Researcher: The target is the putative PTS IIA-like nitrogen-regulatory protein PtsN from Coriobacteriia.

Target sequence: MAMKLFTEDVFLNVDVKSDSDVLSFMARHLLKEGKVKKGYEEHLLAREFDYPTGLYLGEINVAIPHTDYQYANTTQVAIATLSNPVLWRSMEDPDETLSVSVVVLSIFDHPEHQLKVLQQIMGVLQNQECVAEITKATTPQQVISAFEKKER

Starting binder: QRERKREERIEIAIFRIELIMKYFADNPVLQELVREADSEFKEPYYRPDGTSTKTFRKIKKPLLKELKSSNVSKPEYLLFLLYMHELPYIFRRE

Predicted starting complex, target first:
């Protein structure tokens, strides 16, 4: 199942200090655009606190935050690249942190296929060449092209 | 919603059976850790303050360590990691 990524939901060189600030920034933008409902930000932050999504992939690490379907109006992806890496708690071990440079926010308005879609996203993000292209992107279209280029 | 949760439970059960058959047939330590992880669905790995629980330290962390020391491929390891990450949320969010 293909995830949709729109130019308005690509945020380049986001300059914030914490994982919570990244998530609040992205959630508030999505709310303004009508893609999520009131309450989405709160539940996204709560889930990330309870079940952190930082993934160690090598030179460039990522986070794959997501929350309950009932706060979303669409099924899509949003991507942020970070001007400075942000410390993020590890999915493997929440007592550990890692430096994240790319945030791939998954938005689900239906719970079916959540695991399968997340597996597809993880498959794409394991390609460090793809992730590097995303971090170097200067336009949202370059991010979309890199993300959609990898077939898995 | 109930049909979708049923589908997720079926997918998790199939994944678990495949995992046991593929990676754990010759490793009784991994087999036991998977069975114990399965029995802990109702207990969280993390407290509300974000600190890890005894279940995380006793079950999930050793299981992941054992998988890392085996010949499991990186894509397969990440799928198992995702499974362990999503399972408590799917069964506890009520």
């Amino acid at each position: 199942m293909a995830m949709k990524l729109f130019t308005e939901d690509v945020f380049l060189n986001v300059d914030v200090k914490s994982d919570s600030d990244v998530l609040s920034f992205m959630a508030r933008h999505l709310l303004k655009e009508g893609k999520v409902k009131k309450g989405y930000e709160e539940h996204l932050l709560a889930r990330e606190f309870d079940y952190p999504t930082g993934l160690y992939l090598g030179e460039i690490n990522v986070a794959i935050p997501h929350t309950d379907y009932q706060y979303a109006n669409t099924t899509q992806v949003a991507i942020a690249t970070l001007s400075n890496p942000v410390l993020w708690r590890s999915m493997e071990d929440p007592d550990e942190t890692l430096s994240v440079s790319v945030v791939v926010l998954s938005i689900f308005d239906h719970p079916e296929h959540q695991l399968k879609v997340l597996q597809q996203i993880m498959g794409v993000l394991q390609n460090q060449e793809c992730v590097a292209e995303i971090t170097k992107a200067t336009t949202p279209q370059q991010v979309i092209s890199a993300f959609e280029k990898k077939e898995r | 919603q109930r049909e979708r949760k049923r589908e997720e439970r079926i997918e998790i059960a199939i994944f678990r059976i495949e995992l046991i058959m593929k990676y754990f047939a010759d490793n009784p330590v991994l087999q036991e850790l998977v069975r114990e992880a399965d029995s802990e669905f109702k207990e969280p790995y993390y407290r509300p303050d974000g600190t890890s629980t005894k279940t995380f330290r006793k079950i999930k962390k050793p299981l992941l360590k054992e998988l890392k020391s085996s010949n499991v491929s990186k894509p397969e390891y990440l799928l198992f990691l995702l499974y362990m990450h999503e399972l408590p949320y799917i069964f506890r969010r009520e």

Modeller: All structures and binding effects here are computed predictions, not measurements.

Researcher: True or false: Y77L with L79Y strengthens binding.

Modeller: False; predicted binding gets weaker. Both sit in the binder's fourth helix, where Y77 hydrogen-bonds to target E92 and L79 packs against target Q119. Leucine cannot make that bond, but the candidate has no reliable pose, so the cause is uncertain.

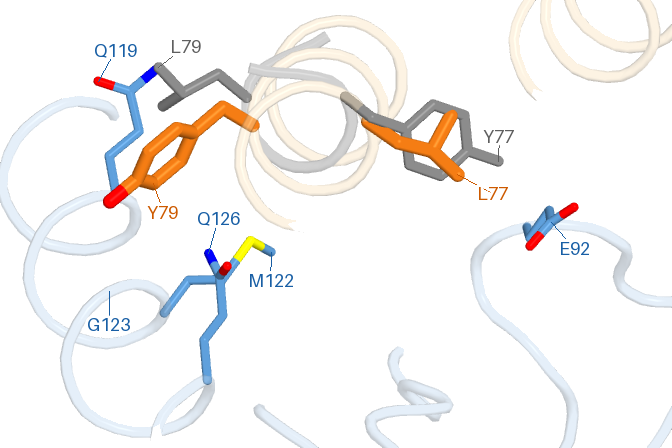
Y77L and L79Y near target E92 and Q119, with old side chains gray, new ones orange and target residues blue. Each close-up shows one of several predicted models, with close polar atoms joined by dashes; the text follows the consensus of the predictions, so the two can differ.

Researcher: Is P75E with L81V an upgrade or a downgrade?

Modeller: Neither; a predicted sideways move. In helix four, glutamate meets target Q126, which proline only grazes, and valine keeps leucine's contacts with target M91 and E92. The start remains the reference.

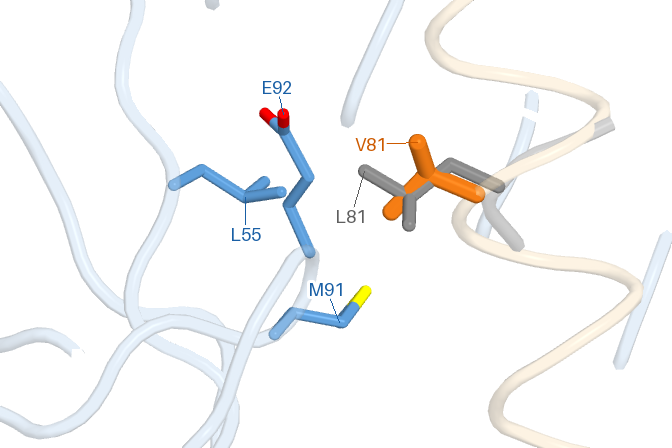
L81V beside target L55, M91 and E92.

Researcher: What is the expected outcome of D49S with L81F?

Modeller: Probably greatly diminished binding. Binder loop residue D49 has no stable contact to lose. Phenylalanine may be too bulky against target M91 and E92, though without a trustworthy pose that is conjecture.

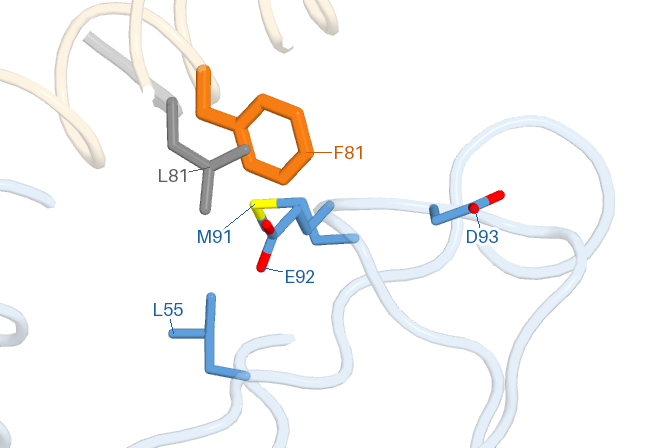
L81F near target M91, E92 and D93.

Researcher: True or false: K61R with L78P improves binding.

Modeller: False; it is predicted to weaken, and the pose is unresolved. Binder K61, in helix three, forms a salt bridge with target D93, and L78 rests on target M122 and Q126. Arginine preserves the charge, whereas proline could disrupt helix four.

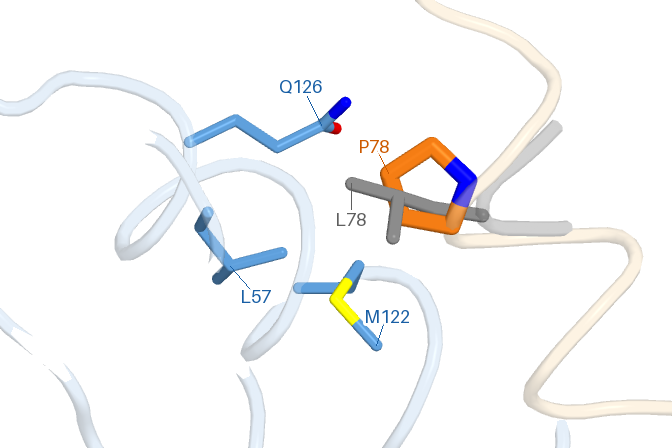
L78P near target L57, M122 and Q126.

Researcher: Upgrade or downgrade for P48M with L79F?

Modeller: Neither, in the prediction. Binder loop position 48 goes from brushing target F49 to no lasting contact. Phenylalanine lies against target Q119 as leucine does, apparently gaining little from its size.

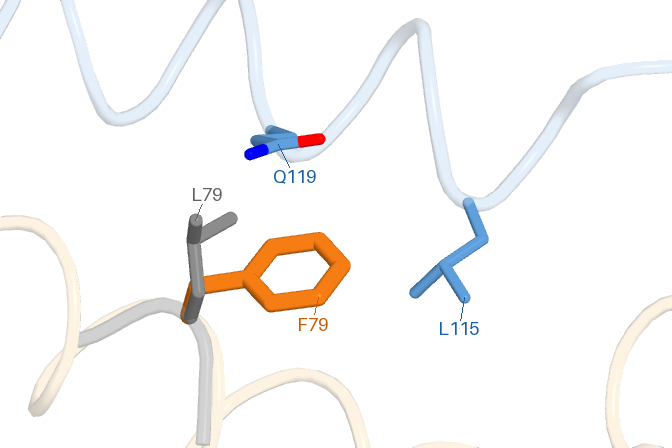
L79F beside target L115 and Q119.

Researcher: What should we expect from K60L with L78A?

Modeller: Probably diminished binding. Binder K60, in helix three, hydrogen-bonds to the backbone of target M91, which leucine's side chain cannot do. Alanine scarcely reaches target M122 and Q126. Either loss could matter.

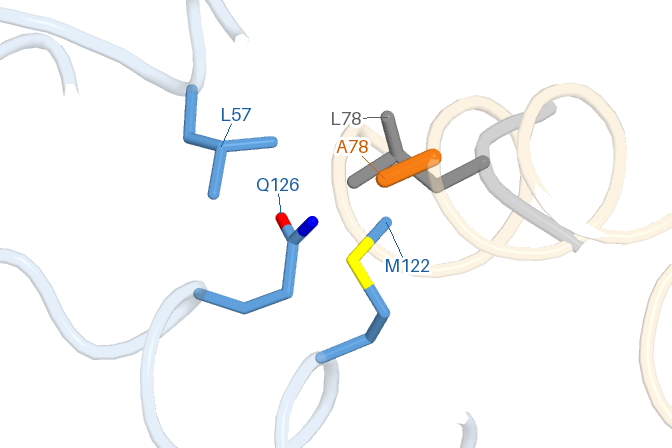
L78A near target L57, M122 and Q126.

Researcher: True or false: L78R with E86L tightens binding.

Modeller: False; predicted binding is essentially unchanged. Arginine keeps leucine's packing, reaches target L57, and hydrogen-bonds to target Q126 and the Y56 backbone. Further along helix four, L86 still touches target L115 and L118 but lacks glutamate's salt bridge to R47 and hydrogen bonds to H66 and Q114. Gains and losses may cancel.

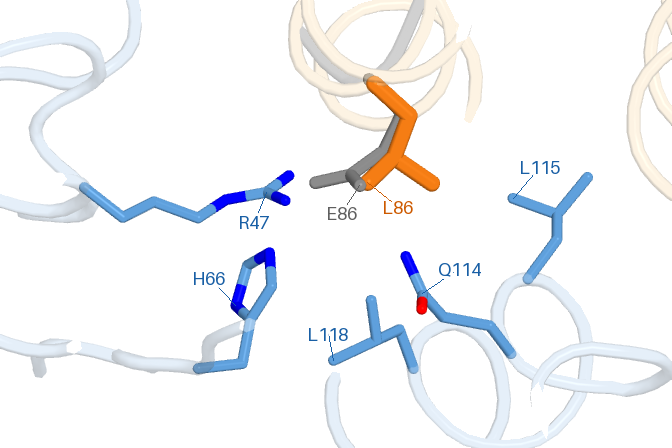
E86L among target R47, H66, Q114, L115 and L118.

Researcher: Is R16F with Y83F an upgrade or a downgrade?

Modeller: A predicted upgrade, and the new reference. Binder position 16, in helix one, has no persistent contact before or after. In helix four, F83 packs against target L115, which tyrosine does not, and binder I12 joins it. A less polar surface plausibly suits that leucine, though neither substitution is isolated.

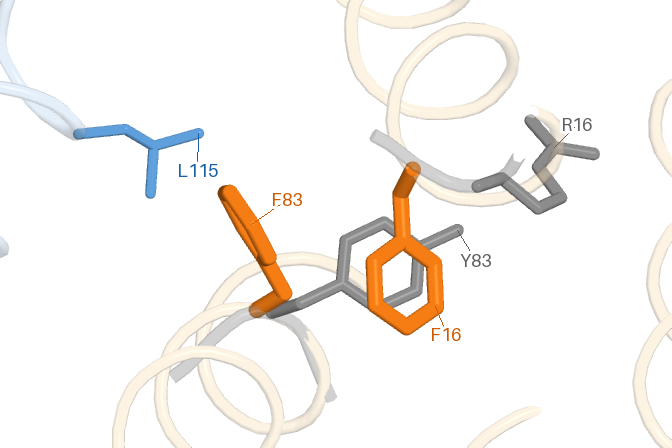
R16F and Y83F with target L115.

Researcher: What is the expected outcome of L78E with L82V?

Modeller: Probably weaker binding. Glutamate trades target M122 for contact with L57 and a hydrogen bond to Q126. Valine, in mid-helix four, keeps target L118 and M122, loses Q119, and adds I64 and M91. Binder K60 also loses its bond to target M91, and R92 its salt bridge to target D68, which may outweigh the gains.

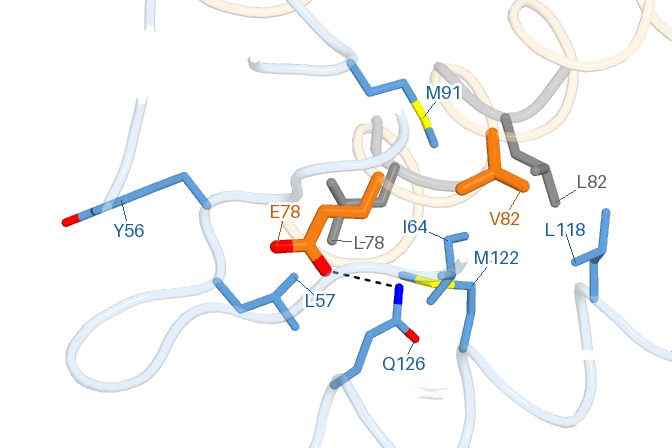
L78E and L82V among target L57, I64, M91, L118, M122 and Q126.

Researcher: True or false: R57Q with R92I strengthens binding.

Modeller: False; computed binding declines. Binder position 57, in helix three, holds no steady contact either way. R92, in the binder's tail, pairs with target D68, while isoleucine merely skims target Y51. The lost charge pair is the likelier cause.

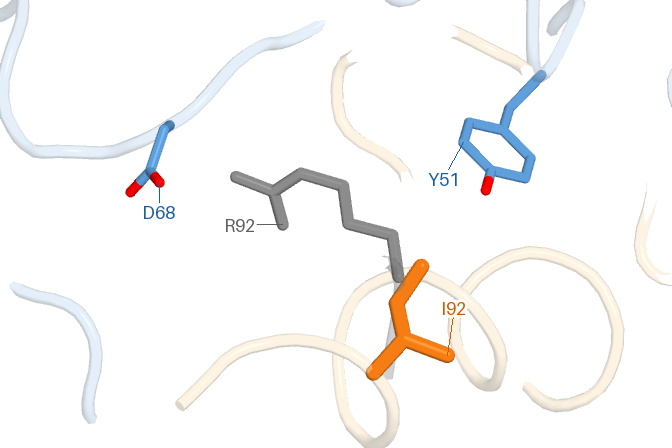
R92I near target Y51 and D68.

Researcher: Upgrade or downgrade for K60Y with L81V?

Modeller: A predicted downgrade. Tyrosine loses lysine's bond to target M91 and its packing on E92, the pose shifts, and binder R92 parts from target D68. Valine keeps its contacts and was tolerated earlier, so suspicion falls on K60Y.

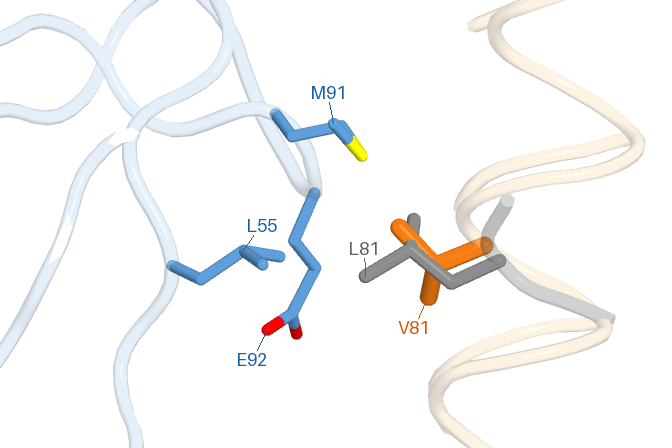
L81V beside target L55, M91 and E92.

Researcher: What do you expect from L82A with H85K?

Modeller: Probably much weaker binding, with no dependable pose. In helix four, L82 covers target L118, Q119 and M122, while H85 packs against target Y51 and M91 and hydrogen-bonds to the Y51 and P52 backbone. Alanine may leave a cavity, and flexible lysine may substitute poorly for the ring.

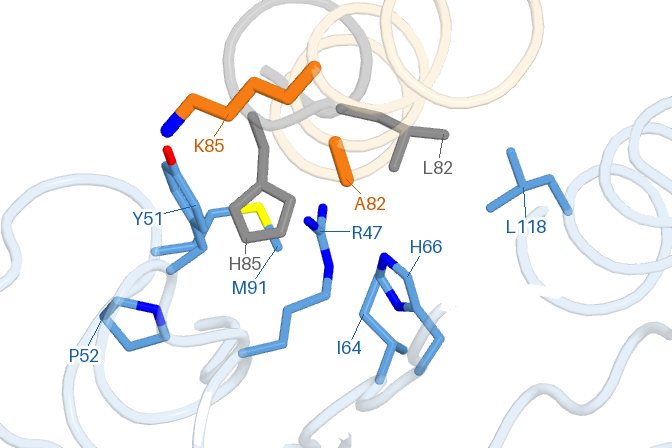
L82A and H85K near target Y51, P52, M91 and L118.

Researcher: True or false: K68S with P88E improves binding.

Modeller: True, predicted binding improves, and both carry forward. Serine gives up helix three's salt bridge from K68 to target E92. Glutamate, late in helix four, packs against target Y51, which proline hardly reaches. Binder I12, F15 and L19 now meet target P111, E112 and L115 respectively, although I12 and F83 leave L115 and H85 loses one backbone bond. Removing proline may let the helices settle differently.

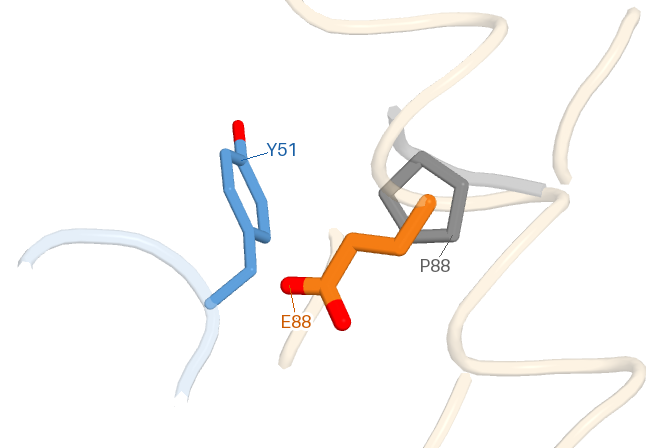
P88E beside target Y51.

Researcher: Is R57Y with L78E an upgrade or a downgrade?

Modeller: An upgrade by prediction, and the new reference. Binder R57 by now forms a salt bridge with target D95, and tyrosine replaces it with a hydrogen bond. E78 again exchanges target M122 for L57 and a bond to Q126, and binder F83 returns to target L115. L78E fared worse alongside L82V, so its companions seem to matter.

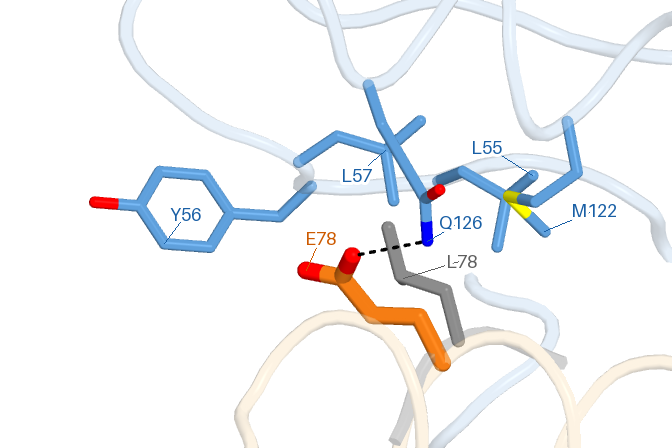
L78E among target Y56, L57, M122 and Q126.

Researcher: What is the expected outcome of K60F with R93H?

Modeller: Probably diminished binding. Binder tail position 93 has no stable contact with either side chain. Phenylalanine forfeits lysine's bond to the target M91 backbone, and although binder Y57 takes up a bond there, it apparently does not compensate.

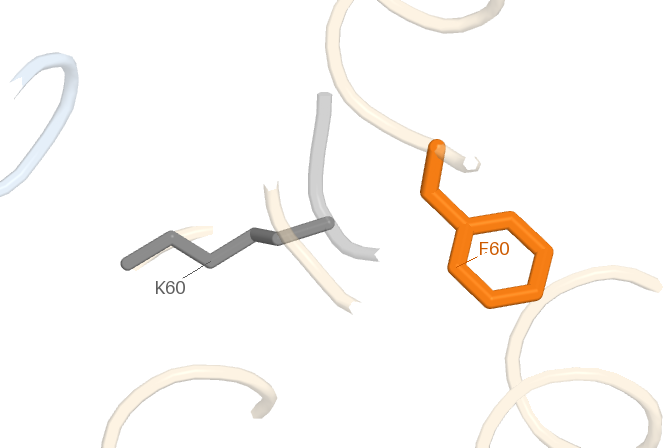
K60F, with the old binder overlaid on the new pose and no target residue close enough to draw.

Researcher: True or false: F16W with Y23F strengthens binding.

Modeller: False; modelled binding stays about level. In helix one, F16 now lies against target Q114 and L115, and tryptophan keeps both while hydrogen-bonding to the target P111 backbone. F23 retains tyrosine's contact with target Q119 and adds K116. Why these additions bring no gain is unclear.

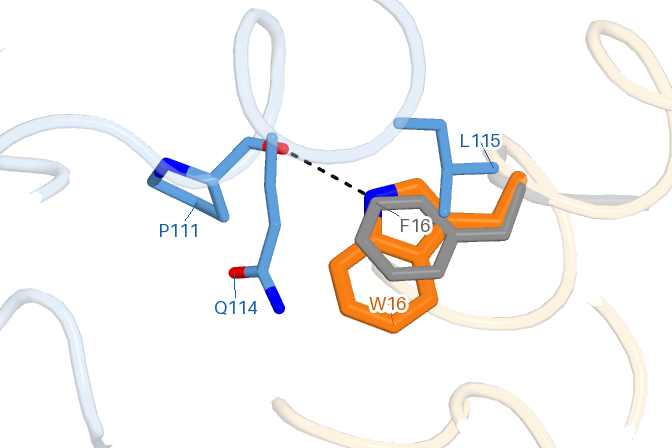
F16W beside target P111, Q114 and L115.

Researcher: Which design is best overall?

Modeller: The one carrying R16F, R57Y, K68S, L78E, Y83F and P88E. It is predicted to bind far better than the start, with a confidently modelled interface.

Final binder: QRERKREERIEIAIFFIELIMKYFADNPVLQELVREADSEFKEPYYRPDGTSTKTFYKIKKPLLKELSSSNVSKPEYELFLLFMHELEYIFRRE

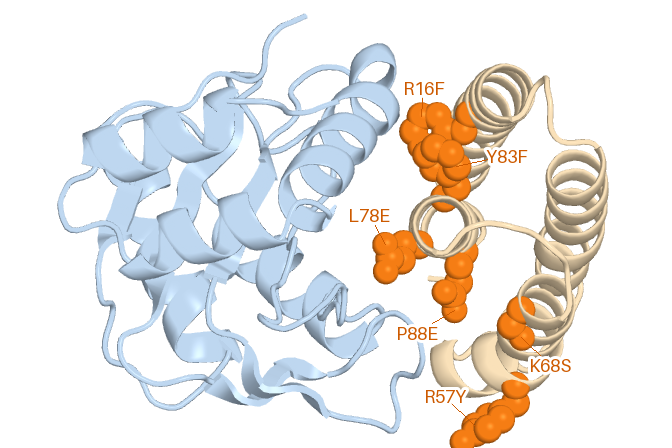
The final complex, with the target pale blue, the binder pale orange and side chains changed from the start as orange spheres.

Researcher: What does this target want from a binder?

Modeller: The predictions favor a fourth helix with hydrophobic side chains at its centre: L81 against target M91, L82 against L118 and M122, and F83 against L115. Binder F16, L19 and I20 extend that cover over target L115 from helix one.

Around this core, they favor polar partners: binder H85 for the target Y51 and P52 backbone, K60 for the M91 backbone, Y77 for E92, Y57 for D95, E78 for Q126 and R92 for D68. Binder E88 adds packing on target Y51. E86 suits target R47, H66 and Q114, though a candidate lacking it holds level.

They disfavor leucine or aromatics at binder position 60, proline or alanine at 78, phenylalanine at 81, smaller side chains at 82, lysine at 85 and isoleucine at 92. Every substitution comes paired with another, so each preference is an inference, best supported for keeping K60.